# Minibinder variants against a ketosteroid isomerase-related protein

Target, a ketosteroid isomerase-related protein from Actinomycetes: MNRPDRVRALRISLGAATVASAAARLYPVAVRTVVRHNFRLFMAGDADALLRTFADDATLVLDGTHSWSGHHRGKAAIRAFLQRFLDENIRGDLHEVFVAGPPWRTRTAARFTDAAIDASGRIVYENHAMIVGRIRWGKIVHQQVFEDTQRVARFDEYLRRVSSESGTEDPGAQ

Starting binder, 75 residues: MITPEARELAEILAEFPEVRRAAHEARALLIRHFGIDPFAGSGDGSDEPDGRIPPEALHNLVVAMARVILEARRQ

Computed backbone of the complex, before any changes:
Amino acid sequence: MNRPDRVRALRISLGAATVASAAARLYPVAVRTVVRHNFRLFMAGDADALLRTFADDATLVLDGTHSWSGHHRGKAAIRAFLQRFLDENIRGDLHEVFVAGPPWRTRTAARFTDAAIDASGRIVYENHAMIVGRIRWGKIVHQQVFEDTQRVARFDEYLRRVSSESGTEDPGAQ
Amino acid sequence: MITPEARELAEILAEFPEVRRAAHEARALLIRHFGIDPFAGSGDGSDEPDGRIPPEALHNLVVAMARVILEARRQ
Repeated sequence: MNRPDRVRALRISLGAATVASAAARLYPVAVRTVVRHNFRLFMAGDADALLRTFADDATLVLDGTHSWSGHHRGKAAIRAFLQRFLDENIRGDLHEVFVAGPPWRTRTAARFTDAAIDASGRIVYENHAMIVGRIRWGKIVHQQVFEDTQRVARFDEYLRRVSSESGTEDPGAQ
Repeated sequence: MITPEARELAEILAEFPEVRRAAHEARALLIRHFGIDPFAGSGDGSDEPDGRIPPEALHNLVVAMARVILEARRQ
């Protein structure tokens, strides 16, 4: 490589490194933005907007011994969970969203707080969670929710109690 | 050729100020180092009331970044 060719190659490499650095800064911003956008649509009642971000064989995991606990595998199971969340009138806010790693191995963590209120406006459930996710090429492949499982179990008891008092048996309220 | 899914994503991202700032930073580096303005064919959103970047411009930015990175790796 002669001297003019070495200078040209160095300029191209330096310029590309700065562009790559900008792309590396842009990617986590884009991920955070899409996560917040789709979560806002979910809180407005659009479970399918959030569901579209999951891979077909994704898993959603909740620990504990309550009606939500376990491994929800695949879009059909995850959709049922998301719709149940909305049907129980739980709404909330996404706070900090942390994003790390490249597009083929992205890690996310998002802090979420939520509550449910009854017809009189009384808070009957509230919680706080860290939602930890893995994204590959724009799709969530695994997501785990870490929250106060005792509060979830107490909400299950409340729902059973309300169903009994109304005279309506709800087979899905456990 | 932009797919419907990629168009929807670009439209979402173009609405957000932090994405606009990061995109203009990347645009400036492409102009400075490569003489490439990815917004030349679609505008930079300066005519928009809210400063929104046209979705086509955001797409062209991503394509231009990939191109210069890949070309540099061939060197």

The site was a largely nonpolar, helical stretch of the target, running roughly from I12 to H37. In the starting design, binder helix 1 lay against target A30, T33, V34 and H37. Helix 2 ran along the target from V29 to G15, and helix 3 covered target V19, A20 and A23.

All structures and outcomes here came from comparing predicted complexes, and none was measured. Each trial made a substitution in the baseline, meaning the best design up to that point.

## 1. Q75R

Q75R ranked about level with the starting design and was not kept. Q75, the binder's last residue, only grazed target I12, and arginine formed no lasting contact. The chain end probably had little to gain or lose.

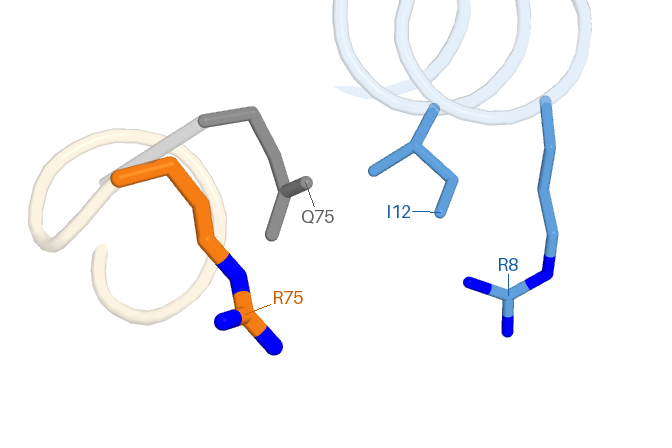
Q75R near target R8 and I12, with the old side chain in gray, the new one in orange and target residues in blue. These views use one predicted model apiece and draw its polar contacts as dashes; the description keeps to bonds found in a majority of the models.

## 2. E25I

Computed binding went down with E25I. On binder helix 2, E25 had lightly touched target R25, and with isoleucine the binder could not be placed reliably. An acidic side chain may suit the neighboring arginine better than a nonpolar, β-branched one.

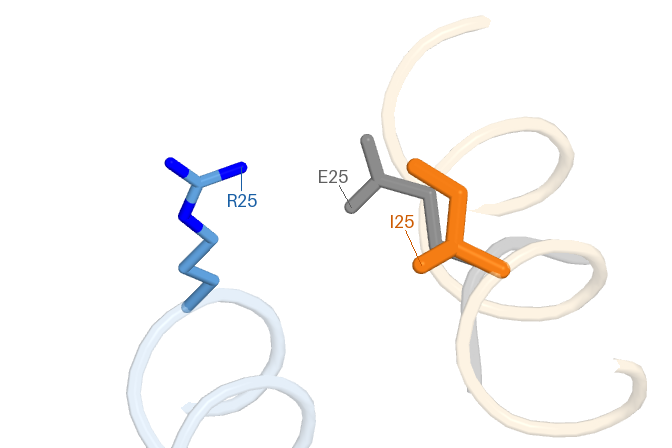
E25I beside target R25.

## 3. I69W

I69W scored below the baseline. I69, on binder helix 3, had rested against target V19 and A20, whereas the variant's binding position was uncertain. The indole ring was plausibly too bulky for a place where the helices approached closely.

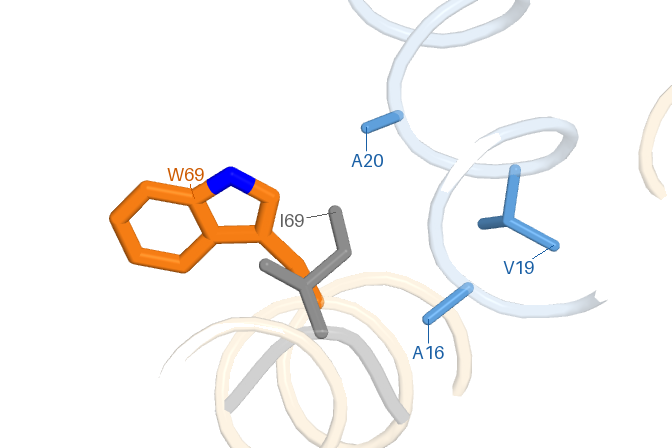
I69W laid onto the earlier design's pose, with target A16, V19 and A20.

## 4. V68M

The calculation disfavored V68M. Valine had sat against target V19 from binder helix 3, and methionine left the complex poorly defined. Both are hydrophobic, so the extra length and flexibility of methionine were a likelier cause than polarity.

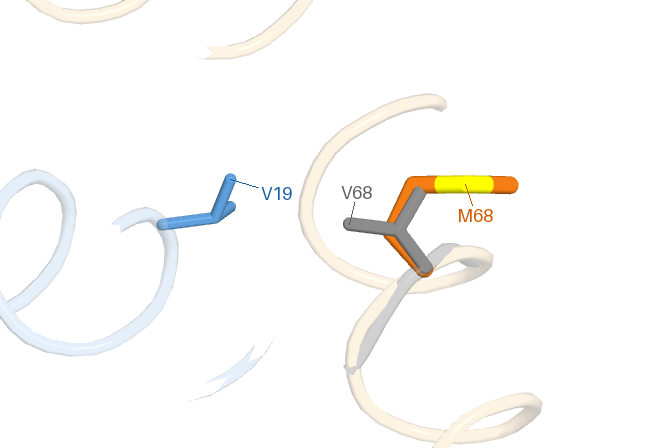
V68M next to target V19.

## 5. V19L

The V19L variant was predicted to bind more weakly. The binder's own V19, on helix 2, had contacted target T33, but no dependable arrangement emerged with leucine. The longer side chain may have disturbed packing at the interface or within the binder.

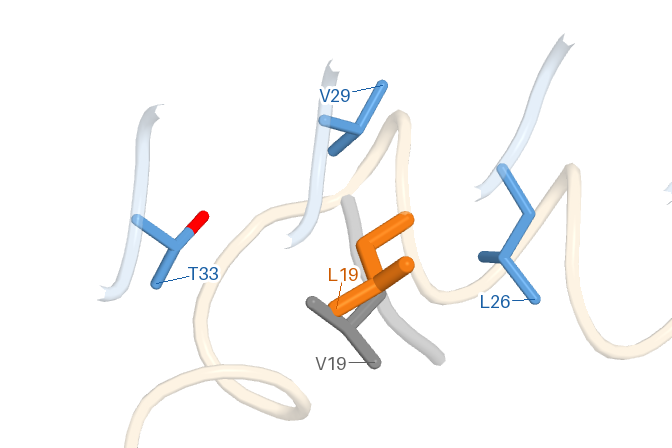
Binder V19L with target L26, V29 and T33.

## 6. F34A

F34A ranked worse, leaving the starting design as the baseline. On binder helix 2, the F34 ring had covered target G15, A16 and V19, and without it the binder had no clear placement. Glycine and alanine leave a shallow patch on a helix, which an aromatic ring can cover and a methyl group probably cannot reach.

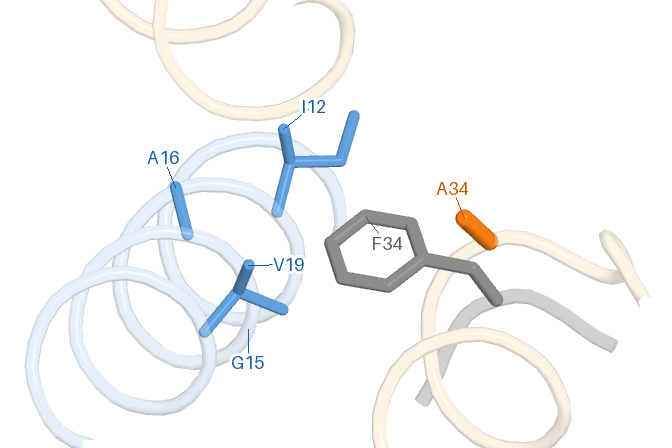
F34A opposite target I12, G15, A16 and V19.

## 7. R52P

R52P ranked far better and became the baseline. Position 52 lay in a binder loop, and neither arginine nor proline held a contact with the target, so the contacts did not explain the gain. Proline restricts the backbone and may have steadied the loop between helices 2 and 3.

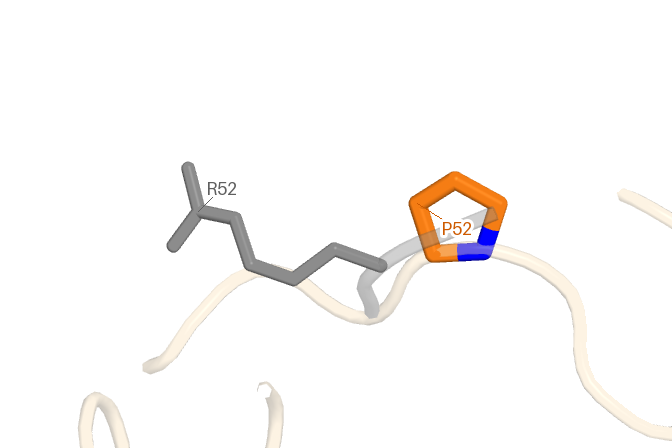
R52P, with no target residue near enough to be drawn.

## 8. F34Q

F34Q scored far below the R52P baseline. The ring that had lain over target G15, A16 and V19 was gone, and the prediction did not settle on a binding position. Glutamine has more reach than alanine but is polar, so the two variants together suggested that this patch needed hydrophobic bulk.

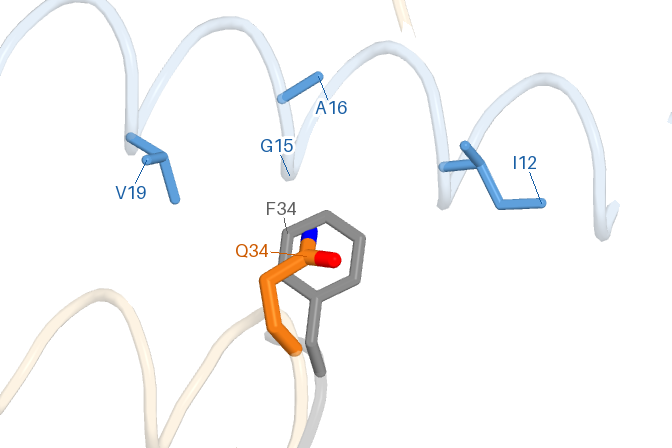
F34Q with target I12, G15, A16 and V19.

## 9. A26V

A26V lowered computed binding and was dropped. On binder helix 2, alanine had only brushed target A22, while valine packed against it. Binder F34 also gained contact with target I12, and binder Q75 with target A9 and I12, but binder I69 came off target V19. The added bulk may have shifted the helices, trading central packing for less useful contacts at the edge.

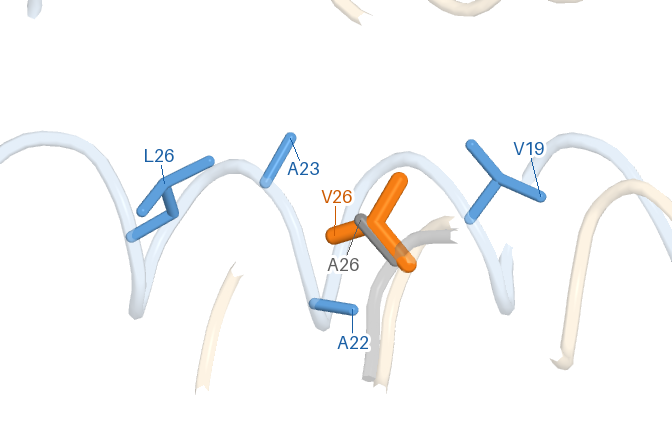
A26V among target V19, A22, A23 and L26.

## 10. A22V

A22V was disfavored by the calculation. The binder's A22, on helix 2, had touched target L26. Valine reached target R25 as well, and binder E25 formed a salt bridge with that arginine. However, binder V19 lost target T33, and binder F34 lost target V19. Branching close to the backbone may have nudged helix 2 out of position.

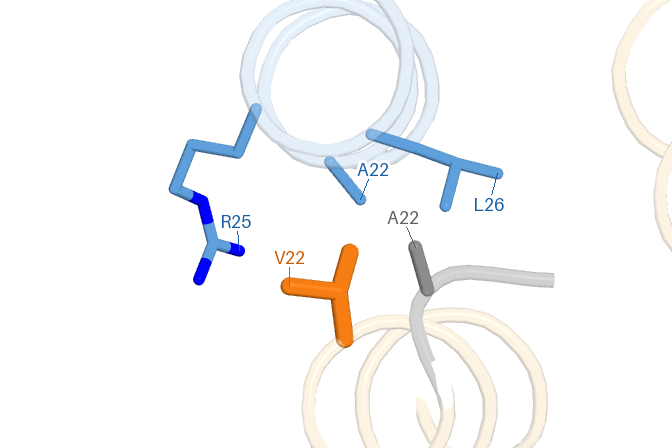
Binder A22V facing target A22, R25 and L26.

## 11. L30D

Computed binding fell sharply with L30D. L30, on binder helix 2, had packed against target V19, and the aspartate variant gave no trustworthy pose. Burying a carboxylate against valine, with no partner for its charge, would be expected to be costly.

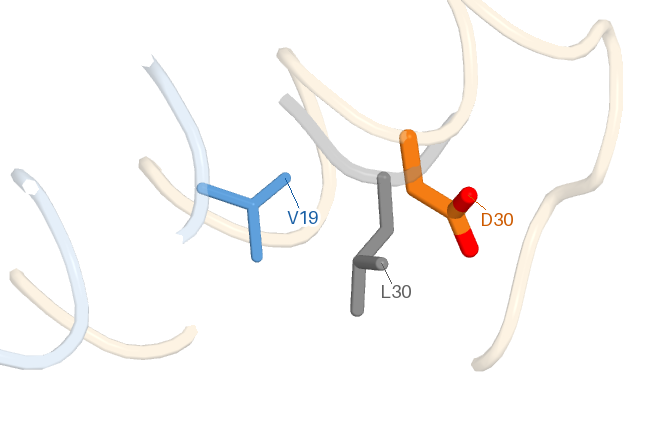
L30D overlaid on the earlier design's pose, with target V19.

## 12. L29Y

L29Y ranked far worse than the baseline. Leucine had leaned on target T18 from binder helix 2, while with tyrosine the docking was uncertain. The larger, rigid ring and its hydroxyl may not have fitted the space.

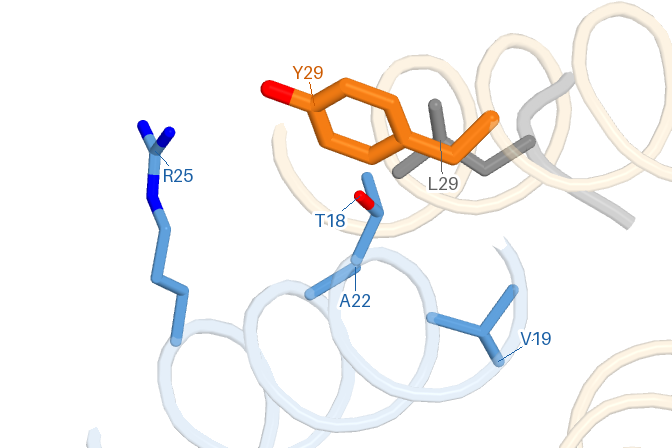
L29Y near target T18, V19, A22 and R25.

## 13. A22L

With A22L, the binder was predicted to bind much more tightly, and R52P+A22L became the baseline. Where alanine had met only target L26, leucine spanned target R25, L26 and V29. Salt bridges formed from binder E8 to target R52 and from binder E25 to target R25. Binder L9 picked up target V34, while binder V19 lost target T33.

Valine at position 22 had produced the same E25 bridge and the same T33 loss, so neither accounted for the opposite outcomes. Leucine branches farther from the backbone and suits a helix better, which probably let it reach target V29 without pulling binder F34 off target V19.

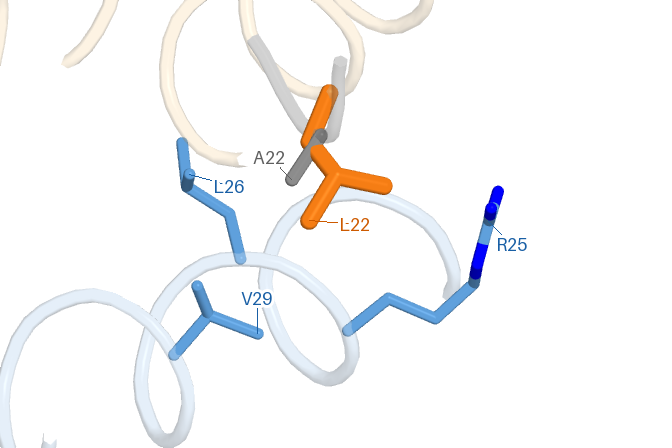
Binder A22L with target R25, L26 and V29.

## 14. F16S

F16S scored above the baseline and was carried forward with R52P+A22L. In the loop after binder helix 1, phenylalanine had pressed on target T33, which serine only skimmed. Binder I12 gained contact with target V34 as binder L9 lost it. A small polar residue may have let the loop and helix 1 settle more comfortably, though the contacts alone did not explain the improvement.

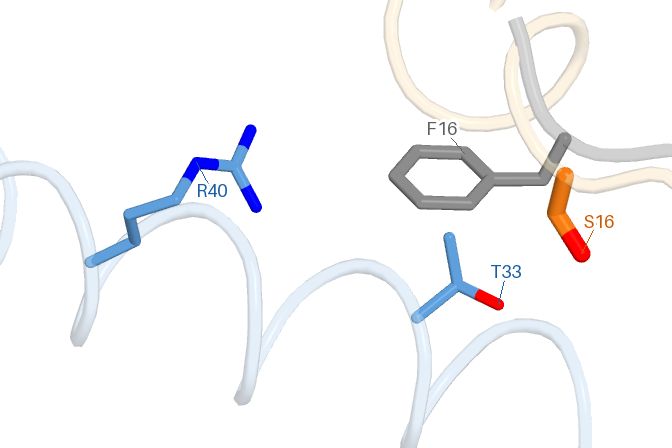
F16S near target T33 and R40.

## 15. E25D

E25D left computed binding essentially unchanged and was not adopted. Binder E25 had formed a salt bridge with target R25, whereas the shorter aspartate held no contact. The bridge itself therefore seemed to add little. Taken with E25I on an earlier baseline, this suggested that charge or polarity mattered more than exact pairing.

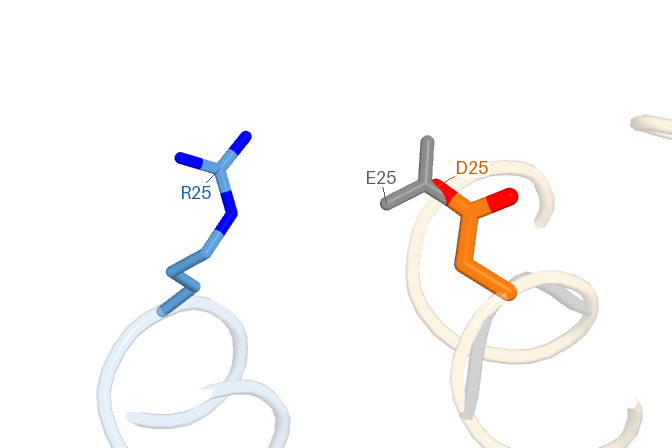
E25D beside target R25.

## 16. P54T

The calculation was indifferent to P54T, so the baseline stood. Neither residue at this binder loop position engaged the target consistently. Binder L9 regained its contact with target V34, to no evident benefit.

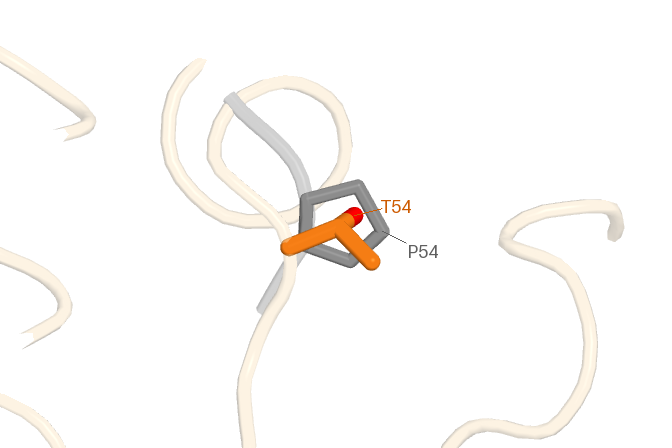
P54T, with no target residue within drawing range.

## 17. A72G

A72G ranked about the same as the baseline and was set aside. On binder helix 3, alanine had just reached target A16, and glycine lay in marginal contact with target I12, S13 and A16. Binder F34 gained target I12, and binder Q75 gained target A9 and I12. As with A26V, these edge contacts brought no net advantage.

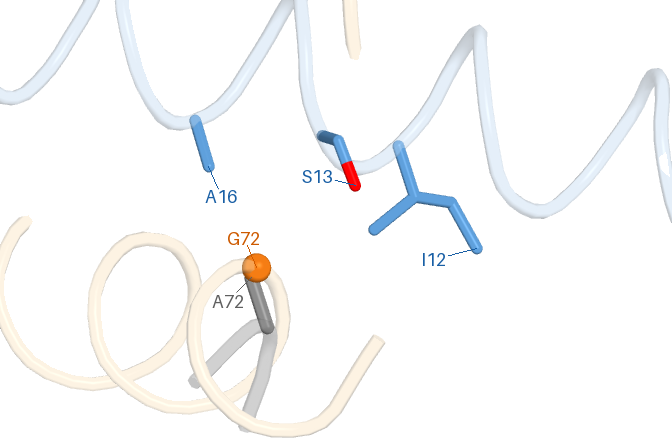
A72G with target I12, S13 and A16.

## The best-ranked design

R52P+A22L+F16S was the best design overall. It ranked far better than the start, and its interface was predicted with confidence.

Final binder: MITPEARELAEILAESPEVRRLAHEARALLIRHFGIDPFAGSGDGSDEPDGPIPPEALHNLVVAMARVILEARRQ

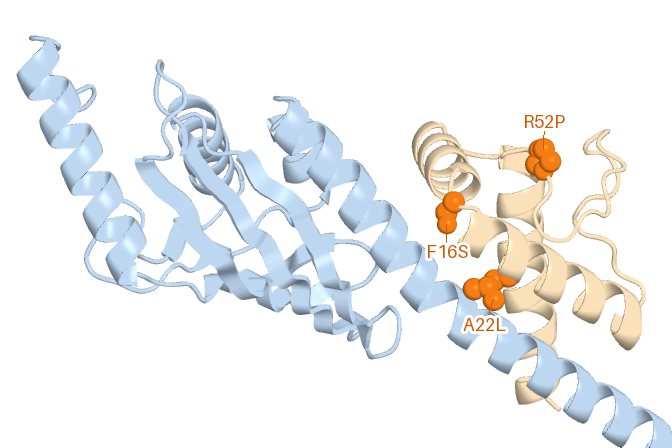
The whole final complex, with the target in pale blue, the binder in pale orange and side chains that differ from the start as orange spheres.

## What this target wants from a binder

The predictions favored a close-fitting hydrophobic surface around target V19, supplied by binder L30, F34, M65, V68 and I69, with binder L29 on target T18 and binder H33 on target G15. Phenylalanine at binder position 34 outranked both a small and a polar replacement. Farther along, binder position 22 did best as leucine, spanning target R25, L26 and V29. Binder E18, L13 and I12 extended the interface from target V29 to H37, although these, like H33 and M65, were never varied.

Outside the main packing, the calculation preferred serine at binder position 16 and proline at 52, and accepted either acidic residue at 25. The substitutions tried at 54, 72 and 75 made little difference.

The predictions argued against a negative charge at binder position 30, isoleucine at 25, valine at 22 or 26, and the larger side chains tried at 19, 29, 68 and 69. Added bulk was favored only where it extended the interface while leaving the packing around target V19 intact.